A glutamate on a strand, flanked by isoleucine and phenylalanine side chains, marked the site addressed on this DUF2283 domain-containing protein from a Chloroflexota bacterium. The binder was a nanobody. All structures were computed, and every binding outcome was inferred from them rather than measured.

Target sequence: MRVRYDSDADVVFVVLREPRGGESGGERIDERRYAHFDRADRLFAYEFLSVSKGVSLAGIEPQDATLIRKAIGSIARLAVA

Starting nanobody: QVQLQESGGGLVQPGGSLRLSCAASGRTFSTSTLSWFRQAPGKEREFVAVARAGNGATFYADSVQGRFTVSRDDAKNTVYLQMNSLKPEDTAVYYCAIRILTAGGRFLRYWGQGTQVTVSA

This is the structural model for those sequences.
């Protein structure tokens, strides 16, 4: 599991599992959240925008939300809801 | 609940063509991502093609790129897979799948029953 925080872009990218064959593309969840799918059409990552305003895990699968909260819980200045 | 039914499978000679259809009941396709997978005997189910919701972007497995074309008719709640230049290694049960984004932001996936494609001399 990997986390990339880009403070200039105000974005967090959380990779939950290794993408099979690489990424095939992303799909919008809402204004500030994207899901990314691999070449086996499996969800492998989440992208959160405007994270200085907080990170919402609402609606995300409970197992994934647990992993995301753990992955970003050590990043200063990020509130997770 | 979503029900998916594939059709159009059959026996075809190498180099031939088939067009698969998958009709959905119970939901509108226009906000959903539609995809095709296949499974040969003794192998894992593998991705074939996707037609994404929204902009309709398509993506194909390397093994079928240039030979297969996925398309959608949202008015009929149907996704198609045009399969050209078929090879024996394309022999499999083909499944359509729908990925639905719920209002809460969760993705749900439903599978069809499958249709057999056999490519043999």
């Amino acid at each position: 599991m990997r986390v990339r925080y880009d403070s200039d872009a105000d974005v967090v990218f959380v990779v939950l599992r290794e993408p099979r064959g690489g990424e095939s593309g992303g799909e919008r969840i809402d204004e500030r959240r994207y899901a990314h799918f691999d070449r086996a059409d499996r969800l492998f990552a989440y992208e959160f925008l405007s994270v200085s305003k907080g990170v919402s895990l609402a609606g995300i699968e409970p197992q994934d939300a647990t992993l995301i909260r753990k992955a970003i819980g050590s990043i200063a200045r990020l509130a997770v809801a | 609940q979503v029900q998916l039914q594939e059709s159009g499978g059959g026996l075809v000679q190498p180099g031939g063509s088939l067009r698969l259809s998958c009709a959905a009941s119970g939901r509108t396709f226009s906000t959903s991502t539609l995809s095709w997978f296949r499974q040969a005997p003794g192998k894992e189910r593998e991705f074939v093609a996707v037609a994404r919701a929204g902009n309709g972007a398509t993506f194909y497995a390397d093994s079928v790129q240039g030979r297969f074309t996925v398309s959608r008719d949202d008015a009929k709640n149907t996704v198609y897979l045009q399969m050209n230049s078929l090879k024996p290694e394309d022999t499999a049960v083909y499944y359509c799948a729908i990925r639905i984004l719920t209002a809460g932001g969760r993705f749900l996936r439903y599978w069809g029953q499958g249709t057999q494609v056999t490519v043999s001399a």

Residues were numbered sequentially along each chain, not by an antibody scheme. Each candidate was made from the best design so far, the incumbent, and compared with it.

The first candidate carried A103P+G105Q in CDR3. Ala103 had no steady target contact, and Gly105 only grazed the target's Ile29, Arg33 and Gly59. Predicted binding was improved, and the pair was kept. Gln105 lay against Ile29 and hydrogen-bonded to target Asp30 and Arg33, while Pro103 made no lasting contact and binder Arg106 lost its hold on target Glu61. The glutamine amide, both donor and acceptor, plausibly suited this mixed-charge patch, but neither replacement was tried alone.

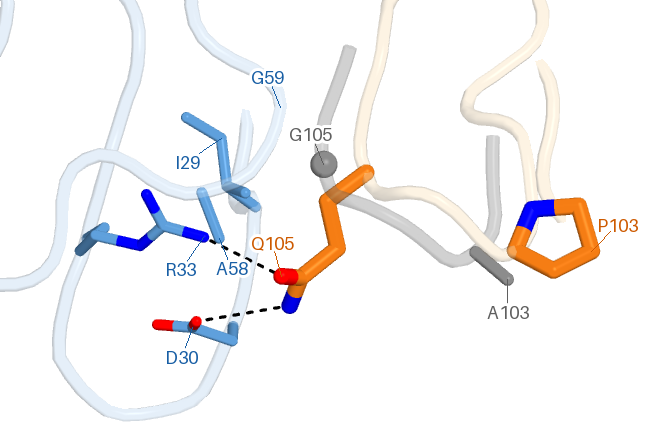
A103P+G105Q near target Ile29, Asp30 and Arg33, with old side chains in gray, new ones in orange and target residues in blue. Only one of the repeated predictions is pictured each time, with dashes for its possible hydrogen bonds; the text follows the consensus of the predictions, so the two can differ.

R52D reversed a charge in CDR2, where Arg52 hydrogen-bonded to target Ser24, rested on Gly25 and Glu27, and formed a salt bridge with Glu27. Predicted binding was greatly reduced. The nanobody could not be placed with confidence, perhaps because an aspartate would repel the glutamate that arginine had attracted.

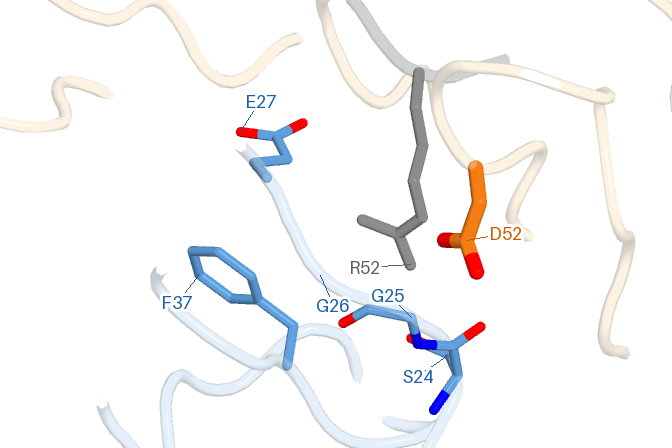
R52D beside target Ser24, Gly25 and Glu27.

R52Y put an uncharged aromatic in place of the same arginine, facing target Ser24, Gly25 and Glu27. This was predicted to diminish binding severely, and again no reliable pose emerged. Repulsion could not explain a tyrosine's effect, which suggested that the positive charge or reach of arginine itself mattered.

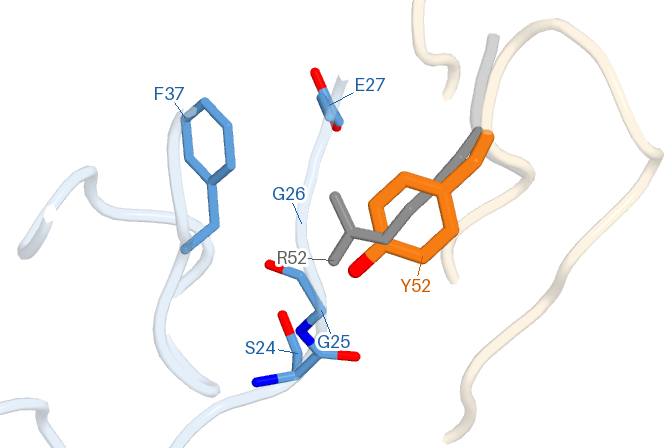
R52Y laid onto the earlier design's pose, beside target Ser24, Gly25 and Glu27.

F107W enlarged the CDR3 ring that sat on target Ile29, Ala35 and Phe37. Predicted binding was sharply reduced. Trp107 kept Ala35 and Phe37 but touched target Leu43 instead of Ile29. The bulkier indole may have fitted the hydrophobic patch less well, though this modest change in contacts hardly explained so large a drop.

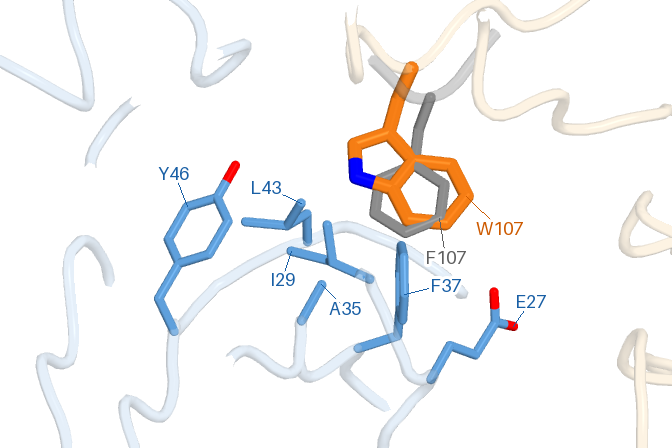
F107W among target Ile29, Ala35, Phe37 and Leu43.

L101Q changed a CDR3 leucine that leaned on target Ile29. The replacement was predicted to diminish binding. Gln101 still reached Ile29, but the hydrogen bond from binder Gln105 to target Asp30 disappeared. A polar amide was probably a poorer neighbor for isoleucine and may have unsettled the loop.

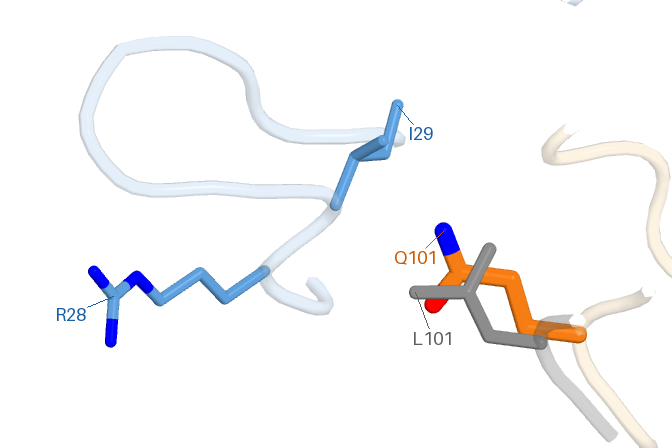
L101Q next to target Arg28 and Ile29.

L108E introduced an acid at a CDR3 position with no steady target contact. Predicted binding was improved, and this candidate became the incumbent. Glu108 did not engage the target either, but other contacts moved. Binder Arg52 settled against target Ser24, binder Arg106 hydrogen-bonded to the backbone of target Gly59, and binder Phe107 traded target Ile29 for Glu27. The binder's Thr33 and Phe37 lost their packing against target Glu27 and Asp41, respectively. The benefit therefore seemed indirect, possibly through loop conformation.

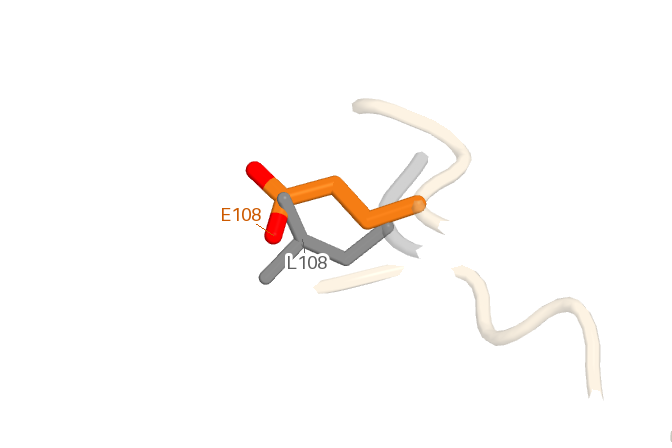
L108E, with no target residue close enough to be drawn.

R52Y was then tried on this new incumbent, whose Arg52 lay along target Ser24, Gly25 and Glu27, hydrogen-bonded to Ser24 and the Gly26 backbone, and paired with the charge of Glu27. Predicted binding was greatly reduced. Tyr52 held only Ser24, by packing and a hydrogen bond. Its hydroxyl apparently could not stand in for a guanidinium group that served backbone and carboxylate together.

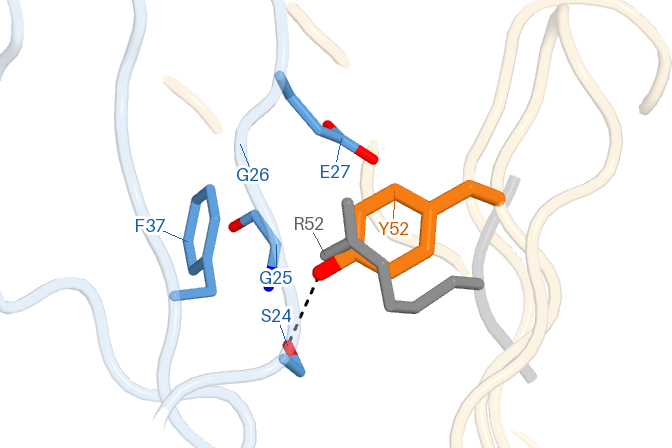
R52Y facing target Ser24, Gly26 and Glu27.

F107L swapped the ring resting on target Glu27, Ala35 and Phe37 for a smaller aliphatic group. It was predicted to diminish binding. Leu107 touched target Ile29 and Phe37, while binder Phe47 parted from target Arg39 and binder Arg106 lost its bond to target Gly59. Taken with the tryptophan result, this suggested that the patch favored phenylalanine's size and shape, beyond simple hydrophobicity.

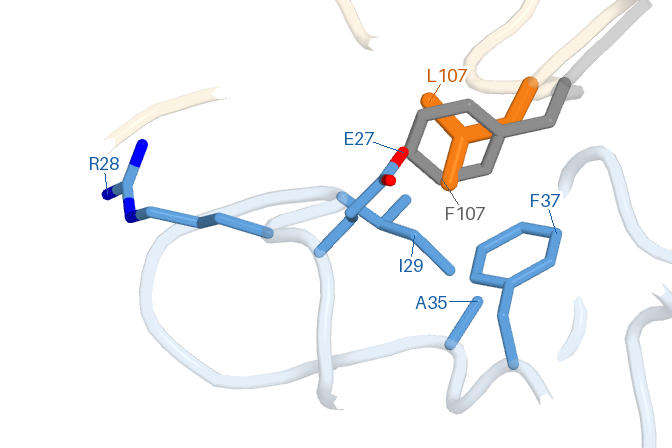
F107L against target Glu27, Ile29, Ala35 and Phe37.

R99H+R106Y replaced two CDR3 arginines. Arg99 formed salt bridges with target Glu27 and Asp41 and lay on target Phe37, while Arg106 bonded to the target's Gly59 backbone. Predicted binding was much reduced. His99 kept Phe37 and a hydrogen bond to Glu27, but no salt bridge. Tyr106 spread over target Gly59 through Pro62, yet binder Gln105 lost its hydrogen bonds and binder Arg52 its packing on target Ser24. Lost charge pairing was a likely cause, although the two replacements could not be separated.

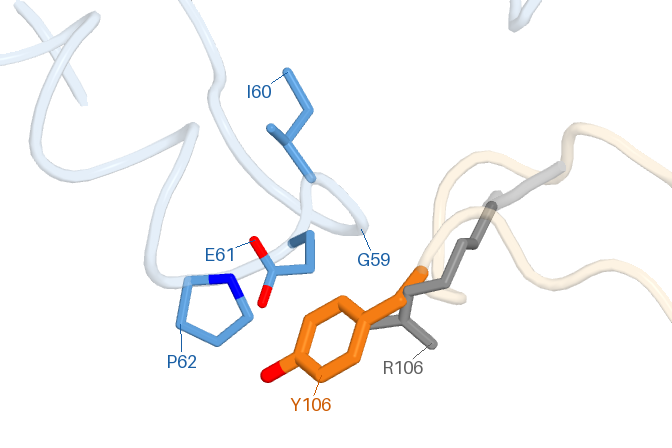
R106Y along target Gly59, Ile60, Glu61 and Pro62.

G104L+R109D also altered CDR3. Gly104 only brushed target Gly59, whereas Arg109 held target Asp41 by a salt bridge and a hydrogen bond to its backbone. The pair was predicted to diminish binding heavily, and gave no trustworthy pose. Setting an acid opposite Asp41 was the natural suspect, but a contribution from the leucine could not be excluded.

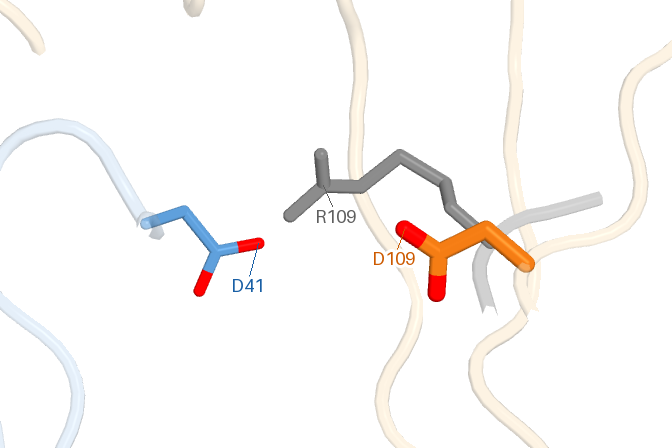
R109D opposite target Asp41.

R99L+G104R removed the arginine that contacted target Glu27, Phe37 and Asp41, and added one where glycine had skimmed target Gly59. Predicted binding was reduced. Leu99 lay against Glu27 and Phe37 with no charge to offer, and Arg104 scarcely reached Gly59. Binder Arg52 picked up a salt bridge to Asp41, which may have softened the loss. The relocated charge found no acidic partner and apparently could not compensate.

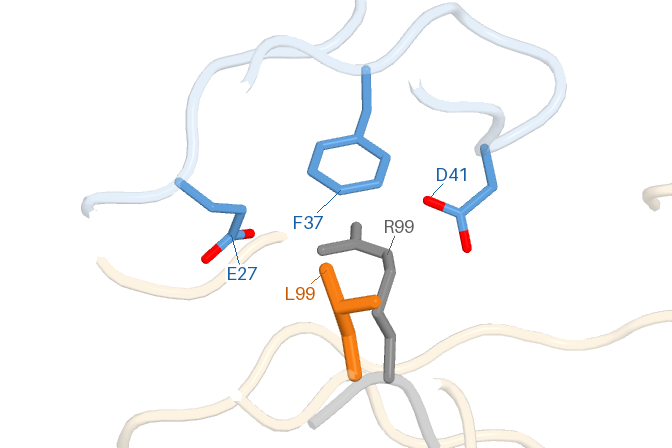
R99L among target Glu27, Phe37 and Asp41.

S35Y placed a large ring at a CDR1 serine in marginal contact with target Asp41. Predicted binding was greatly reduced, and the complex had no dependable arrangement. With no new contacts to inspect, crowding near Asp41 remained only a plausible explanation.

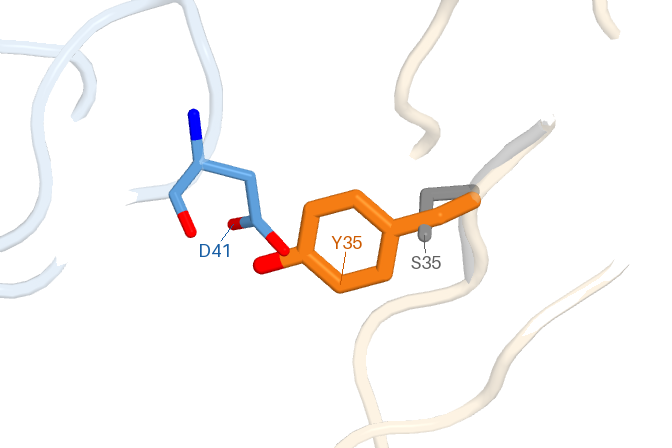
S35Y laid onto the earlier design's pose, near target Asp41.

G104V added a branched side chain at the CDR3 glycine that lightly touched target Gly59. It was predicted to boost binding and was carried forward. Val104 made only the same glancing contact, so the contacts did not explain the gain. Valine restricts the backbone more than glycine and may have steadied the loop. Leucine and arginine might have done likewise, but had been tried here only alongside the loss of a salt-bridging arginine.

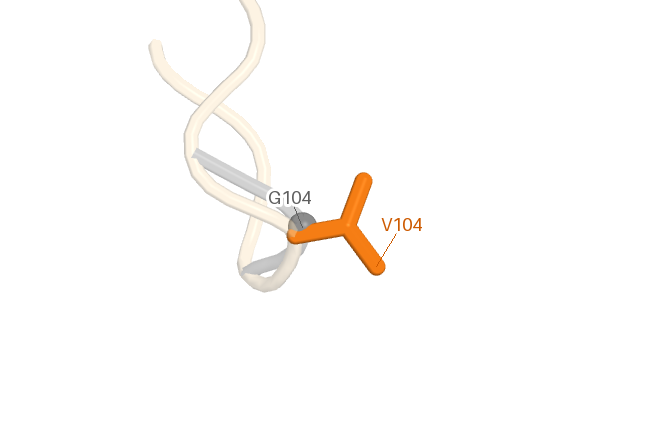
G104V, with no target residue near enough to be shown.

R106Q neutralized an arginine that, in this incumbent, hydrogen-bonded to the target's Gly59 backbone, rested on Gly59 and Glu61, and formed a salt bridge with Glu61. Predicted binding was steeply reduced. Gln106 hardly reached Gly59, and binder Phe107 slid from target Glu27 to Ile29. This single replacement suggested that the target loop favored a long, positive side chain, a reading consistent with the earlier tyrosine candidate.

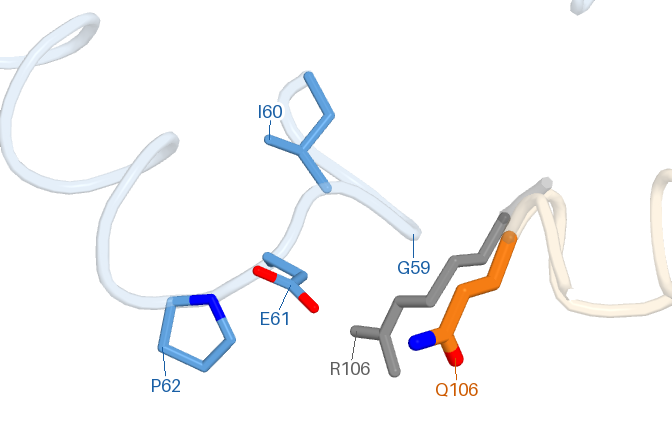
R106Q beside the target segment from Gly59 to Pro62.

R99F+F107Y changed both the arginine bridging target Glu27 and Asp41 over Phe37 and the ring lying on target Glu27, Ala35 and Phe37. The combination was predicted to diminish binding greatly, and the pose shifted. Phe99 met target Phe37 and Leu43, while Tyr107 moved to target Ile29 and made a backbone-to-backbone hydrogen bond with Gly59. Binder Ser35 and Arg52 took up Asp41, but binder Gln105 lost its contacts. Either the missing charge or the added hydroxyl could have driven the rearrangement.

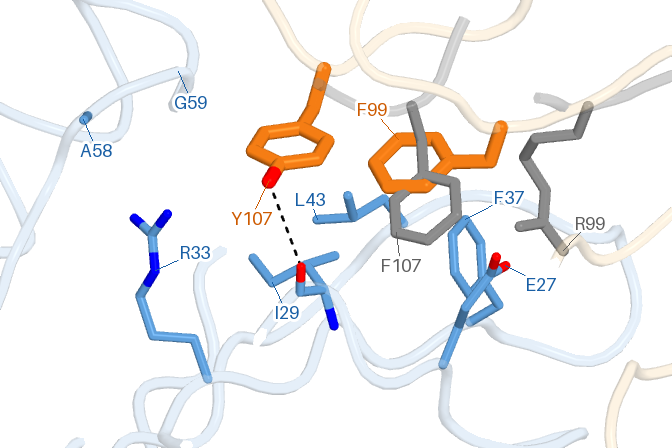
R99F+F107Y with target Glu27, Ile29, Phe37, Leu43 and Gly59.

S35A+R52H trimmed the serine bordering target Asp41 and replaced the arginine that ran along target Ser24 to Glu27, bonding to the Gly26 backbone and the Glu27 carboxylate. Predicted binding was strongly reduced. Ala35 remained at the fringe of Asp41, His52 made only a hydrogen bond to Ser24, and binder Phe107 gained contact with target Ile29. The earlier replacements of Arg52 pointed toward the short, mostly neutral histidine as the cause, although the alanine was never tested alone.

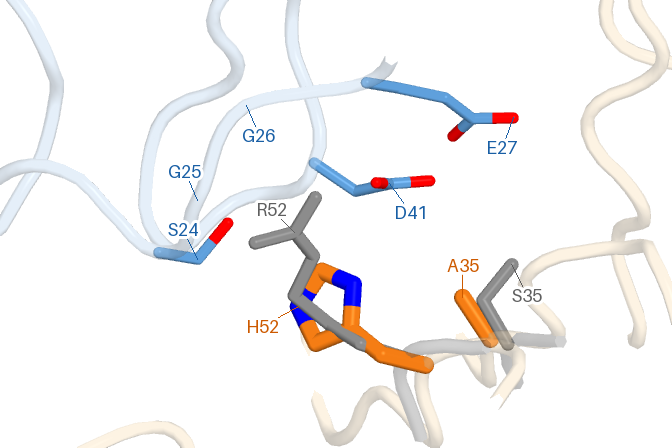
S35A+R52H near target Ser24, Gly26, Glu27 and Asp41.

The best design overall carried A103P+G104V+G105Q+L108E, all in CDR3. Its predicted binding was greatly improved over the start, and its interface was modelled with confidence.

Final nanobody: QVQLQESGGGLVQPGGSLRLSCAASGRTFSTSTLSWFRQAPGKEREFVAVARAGNGATFYADSVQGRFTVSRDDAKNTVYLQMNSLKPEDTAVYYCAIRILTPVQRFERYWGQGTQVTVSA

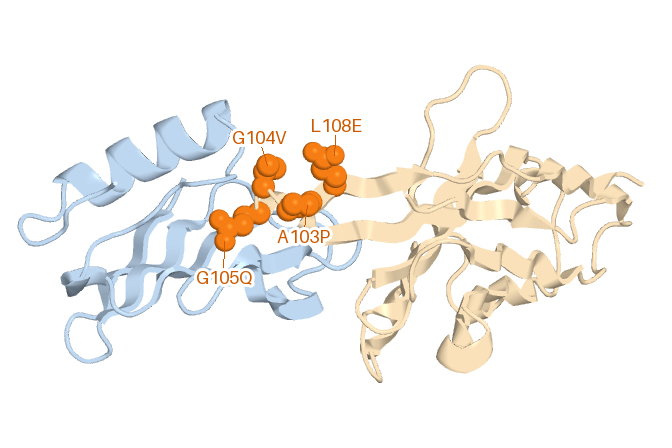
The whole final complex, with the target in pale blue, the binder in pale orange and side chains that differ from the start as orange spheres.

The predictions favored a binder that met this target's acids with arginines: Arg52 at Glu27, Arg99 between Glu27 and Asp41, Arg106 at Glu61 and the Gly59 backbone, and Arg109 at Asp41. Single replacements supported Arg52 and Arg106, whereas the case for Arg99 and Arg109 rested on paired changes. The target's hydrophobic patch was best served by binder Phe107 over Ala35 and Phe37, and by binder Leu101 on Ile29. Binder Gln105 supplied an amide for target Asp30 and Arg33. The binder's Thr33, Phe47, Val50 and Phe59 completed the interface but were never varied.

The predictions disfavored neutralizing or reversing those arginines, resizing Phe107, making position 101 polar, and putting a bulky ring at binder position 35. They favored keeping that charged and hydrophobic core while adjusting CDR3 positions that had little target contact at the start, here with proline and glutamine together at 103 and 105, valine at 104 and glutamate at 108.